Scientist: How does a nanobody grip a patch of leucines and prolines, which offer little to hydrogen-bond with, bordered by charged side chains? The target is a bacterial acylphosphatase: MKGTRWLFSGRVQGVGFRWTCAERARLLGLDGWVRNLPDGRVEVLAQGPAGLVRQLLDHMKSNPGSIHVDTVTESPEPAEPAEPGFRVRR

The starting nanobody, numbered sequentially along its chain, is: EVQLVESGGGQVETGGSLRLSCQASGSTPPFKAMAWFRQRPGKEREFVATIPIPINVPTYGSSVKGRFTISRDNAKSTVYLQMNSLKPEDTAVYYCYAKGISIDSWGQGTQVTVSS

Colleague: Every structure and binding effect here is a computational prediction, not a measurement. Each candidate is compared with the template, the best design so far.

Scientist: The binder's V57, in CDR2, has no steady target contact. What happens to binding with V57F?

Colleague: It likely goes up, making this the template. F57 and the binder's I55 now both rest on the target's helical L27, presumably because the larger ring extends the hydrophobic surface.

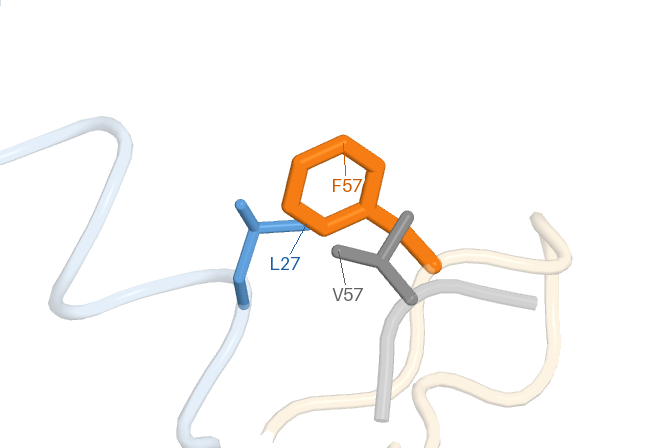
V57F beside target L27, with the old side chain gray, the new one orange and target residues blue. Each close-up shows one of several predicted models, with close polar atoms joined by dashes; the text counts only contacts that most of the models share.

Scientist: F57 covers that leucine, and Y97 in CDR3 meets the target's loop residue P49. With F57V and Y97V, would binding remain the same?

Colleague: No, it is predicted to fall sharply, with no reliable pose. The starting design accommodates V57, so suspicion falls on Y97V.

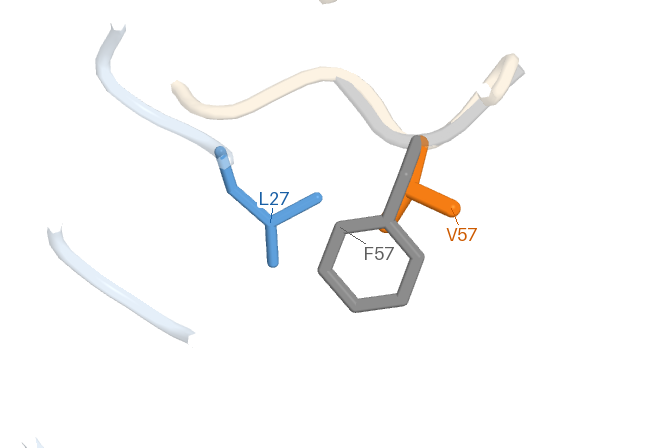
F57V near target L27, overlaid on the template's pose.

Scientist: Explain what P52N does in CDR2, where the proline touches target L27.

Colleague: It enhances predicted binding and is kept. N52 still touches L27 and hydrogen-bonds to the target backbone at R26 and L27, which proline's side chain cannot do. That probably outweighs the binder's K99 losing contact with target G29.

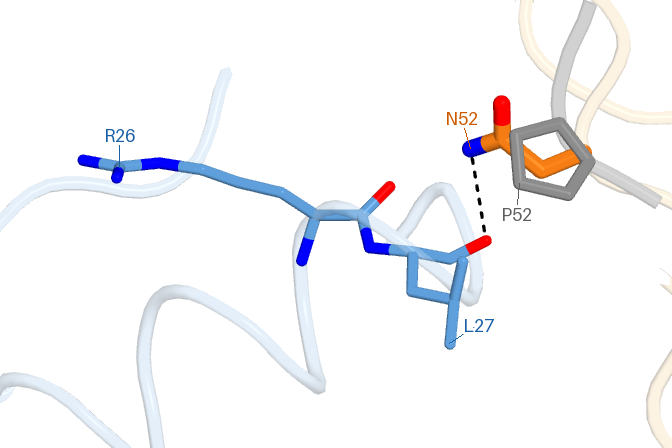
P52N with target R26 and L27.

Scientist: Y97 now touches target P49 and L52, while I101 in CDR3 touches the loop residue P84. How does Y97V with I101L rank?

Colleague: Far below the template in predicted binding, without a dependable pose. Y97V is again suspect, but is not isolated.

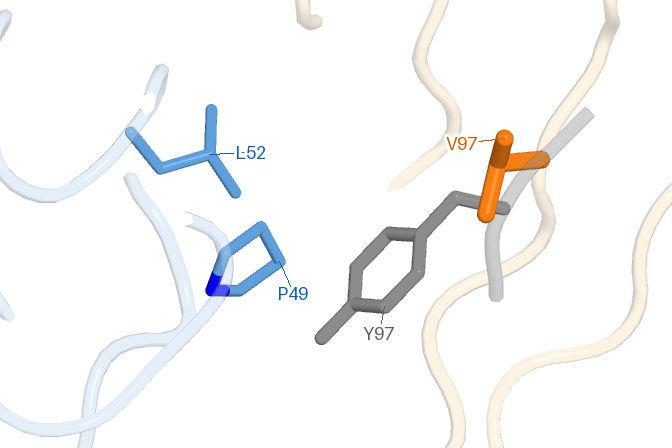
Y97V with target P49 and L52.

Scientist: What does I101M alone, at that P84 contact, do to affinity?

Colleague: Predicted affinity holds about steady, so I101 stays. Methionine also meets P84, suggesting that isoleucine's exact shape is dispensable.

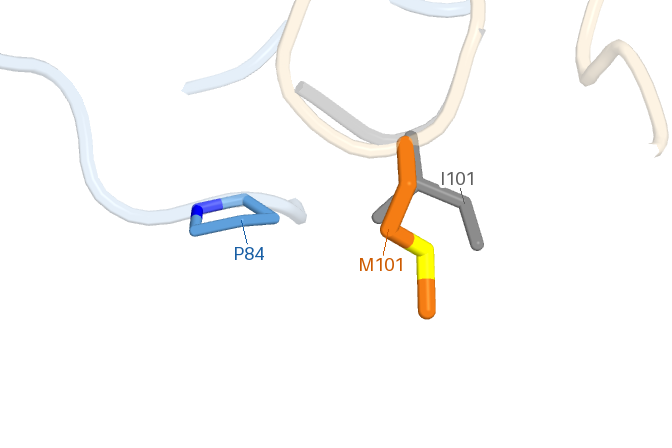
I101M beside target P84.

Scientist: Does Y97I, replacing the ring against P49 and L52, disrupt association?

Colleague: Yes, severely in the model, which finds no convincing pose. Hydrophobicity alone seems insufficient; tyrosine's broad face probably suits the proline ring.

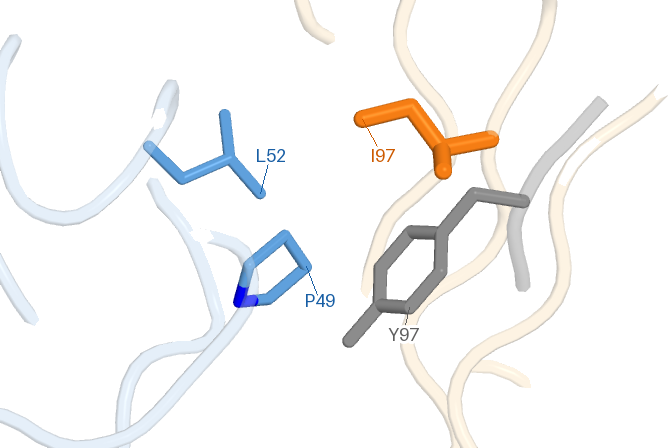
Y97I with target P49 and L52.

Scientist: What happens with F57L and Y97D, changing the rings on target L27 and on P49 and L52?

Colleague: Binding likely drops steeply, and the pose becomes uncertain. A carboxylate should suit that nonpolar patch poorly, though either substitution could contribute.

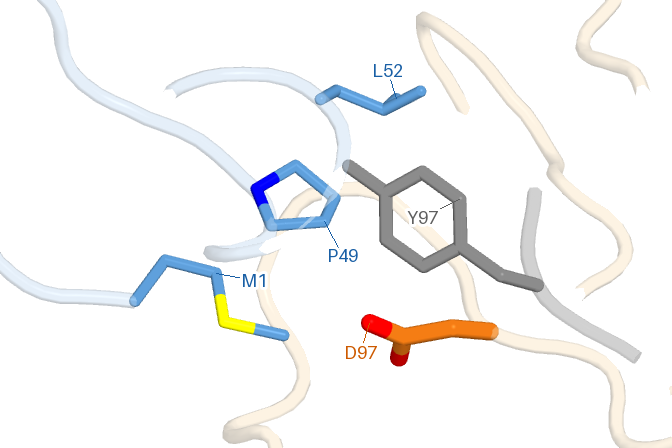
Y97D with target M1, P49 and L52.

Scientist: If F57L, at the L27 contact, were the only difference, would binding remain the same?

Colleague: No, it is expected to decrease, though less drastically. Leucine still reaches L27, perhaps covering it less fully. This implicates Y97D in the pair's larger loss.

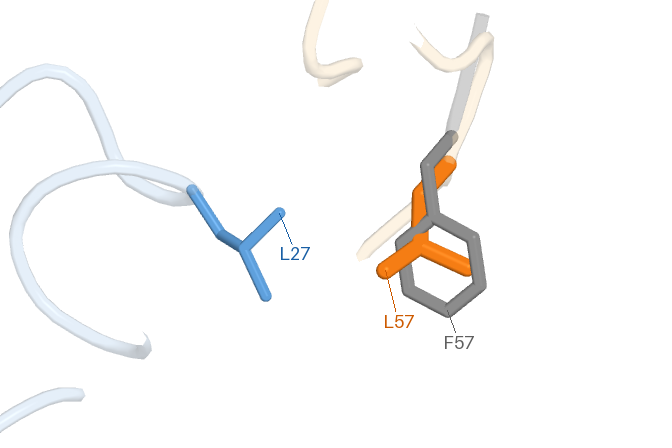
F57L beside target L27.

Scientist: Explain what Y97R does where tyrosine lies against P49 and L52.

Colleague: It greatly impairs predicted binding, leaving no trustworthy pose. Arginine has length, but a flexible, charged chain apparently cannot replace the ring.

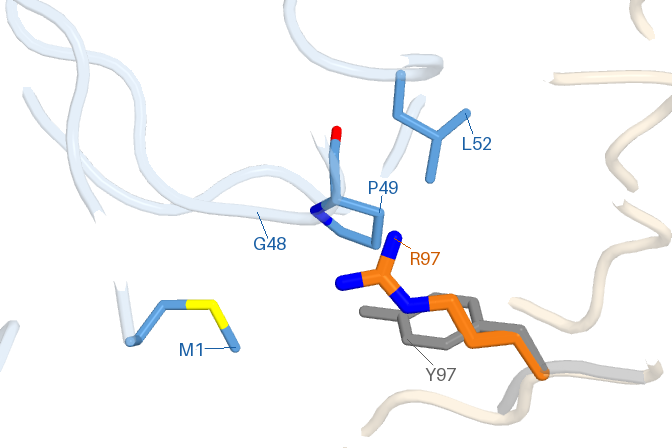
Y97R near target M1, G48, P49 and L52, overlaid on the template's pose.

Scientist: T50, in CDR2, contacts the target's helical L52. Where does T50G rank?

Colleague: Far below the template, by prediction, with no settled pose. Glycine may leave a cavity and loosen the binder's backbone.

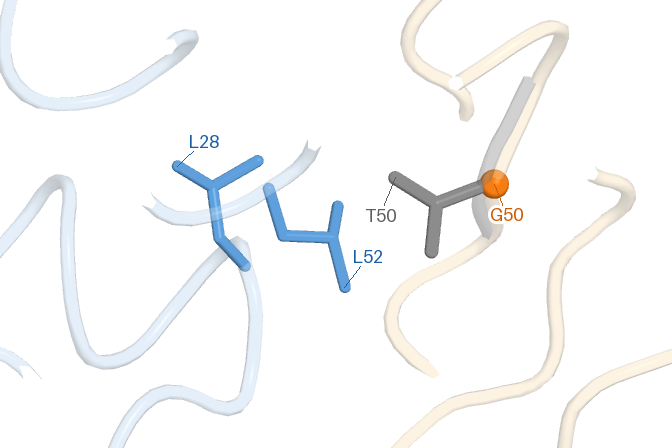
T50G near target L28 and L52, overlaid on the template's pose.

Scientist: N52 touches L27 and bonds to the target backbone. What does N52F do to affinity?

Colleague: It lowers predicted affinity. The ring lies against R26 and L27, but the hydrogen bonds vanish, as does Y97's contact with target L52. Bulk seems a poor trade for those bonds.

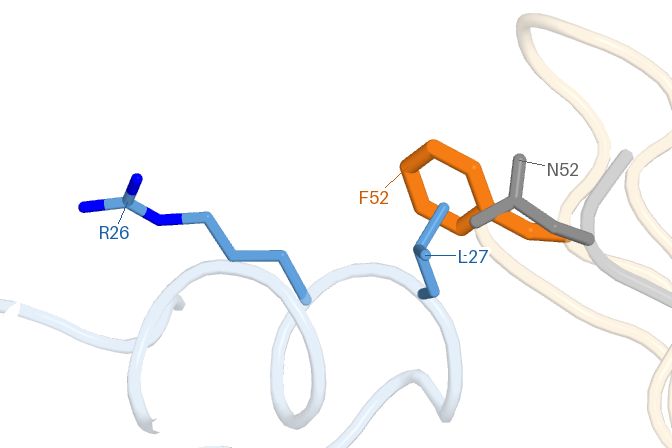
N52F with target R26 and L27.

Scientist: K32 in CDR1 forms a salt bridge with the target's strand residue D31, and S102 in CDR3 grazes P84. Do K32I and S102R disrupt association?

Colleague: No, they are predicted to promote it, and both enter the template. I32 gives up the bridge and only brushes target R26 and G29, while R102 settles against P84. That fuller contact may help, but neither substitution can be credited separately.

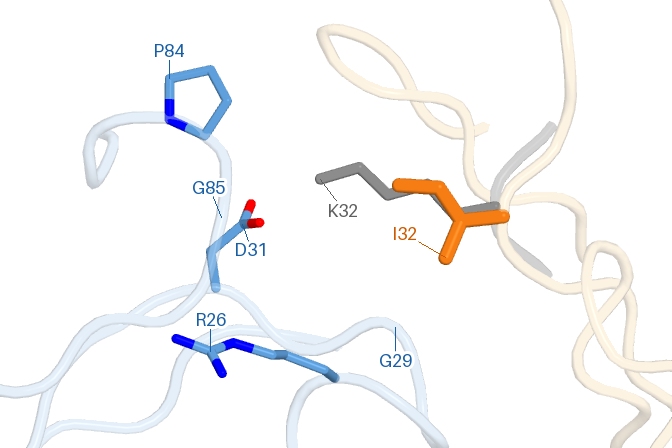
K32I amid target R26, G29, D31, P84 and G85.

Scientist: In this template, N52 touches L27 and bonds to that residue's backbone only. What happens with N52V?

Colleague: Binding likely plummets, and no clear pose emerges. Losing the hydrogen bond may be only part of it, since proline and phenylalanine retain a pose in earlier designs. Valine's branched shape may also fit badly.

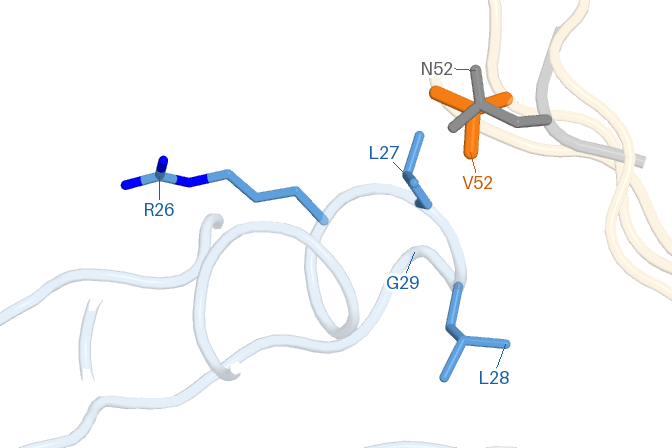
N52V with target R26, L27, L28 and G29.

Scientist: I32 skims R26 and G29, and Y97 sits on P49 and L52. Would I32L with Y97V leave binding the same?

Colleague: No, predicted binding falls heavily, without a credible pose. That matches the other Y97V candidates and reveals little about I32L.

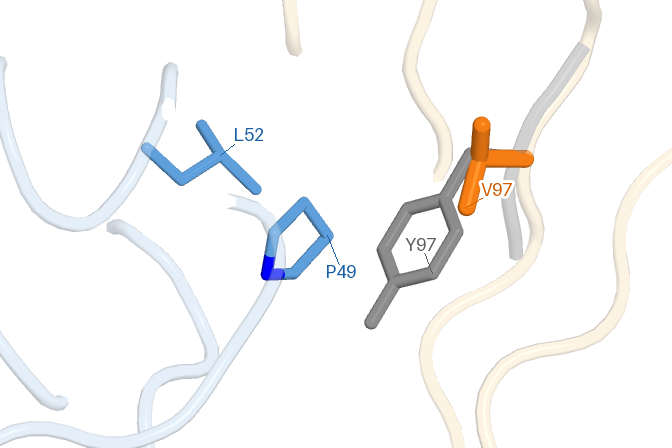
Y97V near target P49 and L52, overlaid on the template's pose.

Scientist: Explain what K99R does in CDR3, where lysine pairs with target D31.

Colleague: It strongly impairs modelled binding. Yet arginine keeps the salt bridge and adds contact with target M1, so the contacts do not explain the loss.

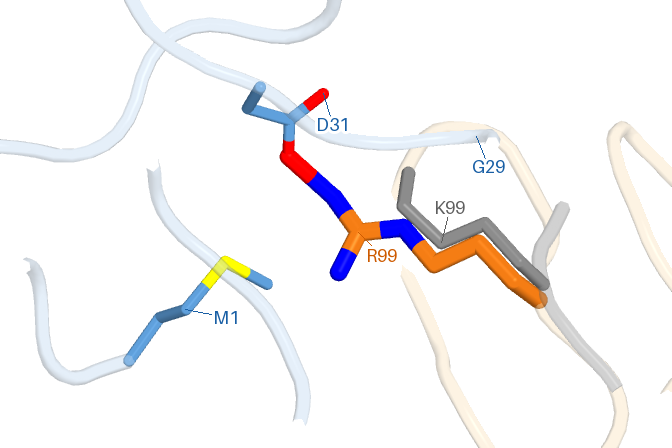
K99R with target M1, G29 and D31.

Scientist: How does Y97I rank on the current template, where tyrosine still meets P49 and L52?

Colleague: Far below it in predicted binding, again with the pose unresolved. Gains elsewhere apparently cannot compensate for the missing ring.

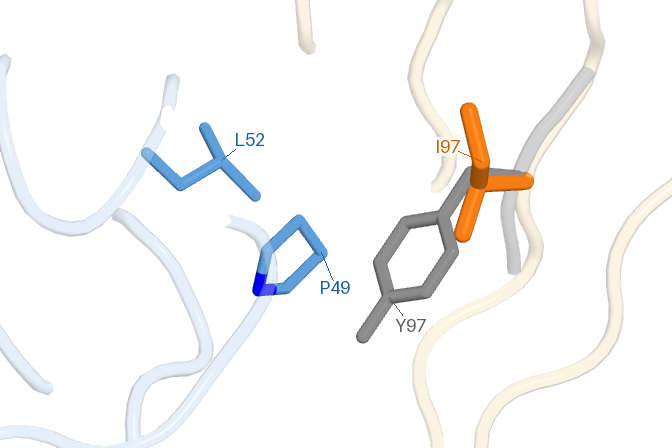
Y97I near target P49 and L52, overlaid on the template's pose.

Scientist: I55, in CDR2, leans on target L27. What does I55E do to affinity?

Colleague: It lowers predicted affinity dramatically, and no firm pose remains. Burying a carboxylate against leucine would probably shed water without gaining a polar partner.

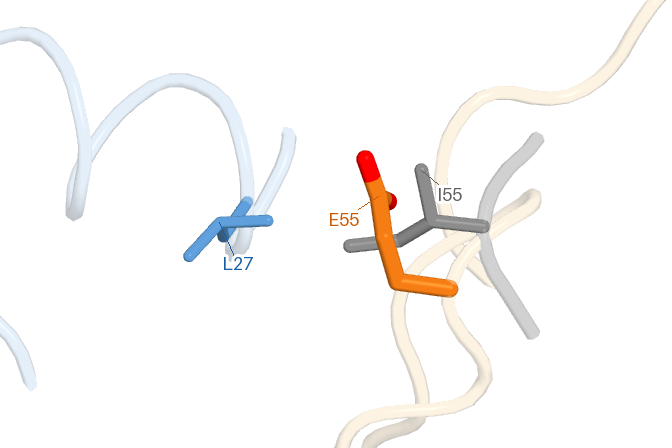
I55E beside target L27.

Scientist: Does I101R, replacing the isoleucine against P84, disrupt association?

Colleague: No, it promotes predicted association and joins the template. Arginine touches P84 just as isoleucine and methionine do, so the contacts leave its advantage unexplained.

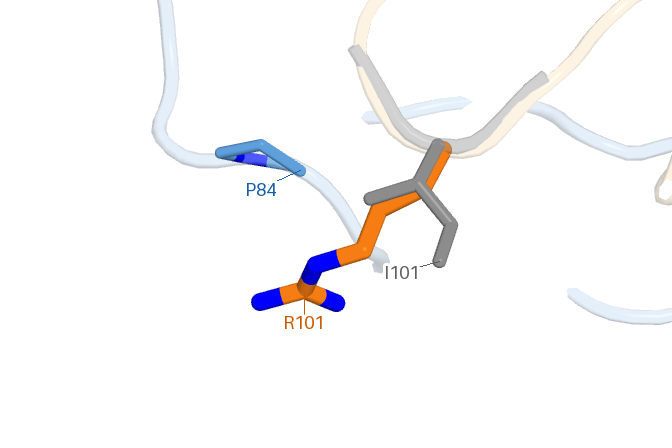
I101R beside target P84.

Scientist: Neither F31 in CDR1 nor P58 in CDR2 steadily touches the target. What happens with F31I and P58I?

Colleague: Binding likely goes down a long way. Neither isoleucine makes steady contact. F57 gains target R24, but the binder's T59 loses L28 and Y97 loses L52. One or both original residues may shape the binding loops.

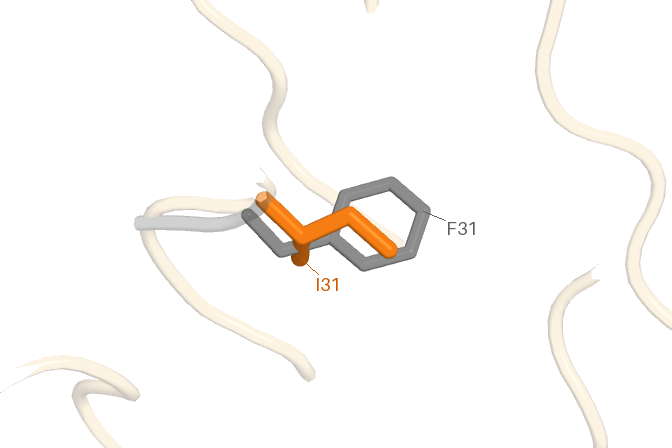
F31I, with no target residue close enough to be drawn.

Scientist: Which design comes out best overall?

Colleague: The one carrying K32I, P52N, V57F, I101R and S102R, with a confidently modelled interface and far better predicted binding than the start: EVQLVESGGGQVETGGSLRLSCQASGSTPPFIAMAWFRQRPGKEREFVATINIPINFPTYGSSVKGRFTISRDNAKSTVYLQMNSLKPEDTAVYYCYAKGRRIDSWGQGTQVTVSS

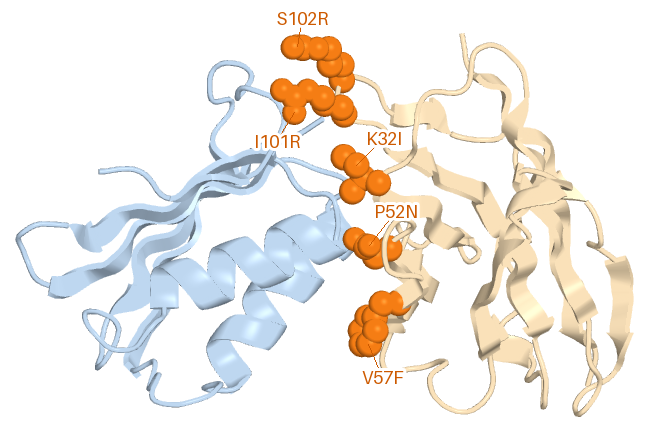
The final complex, with the target pale blue, the binder pale orange and side chains differing from the start as orange spheres.

Scientist: So what does this target want from a binder?

Colleague: The predictions favor aromatic cover around target P49 and L52, with Y97 on both and T50 against L52. The framework's F37, F47 and W106 also line that patch, though they are never varied. Around target L27, they favor hydrophobic I55 and F57, plus N52 as a compact hydrogen-bond partner for the backbone, while T59 covers L28. They prefer lysine at binder position 99, opposite D31, and arginine at 101, against P84, alongside R102, whose own contribution is unresolved.

They argue against aliphatic or charged replacements for Y97, glycine at 50, glutamate at 55, leucine at 57, valine or phenylalanine at 52, and arginine at 99. Changing F31 and P58 together also looks costly, although neither steadily touches the target.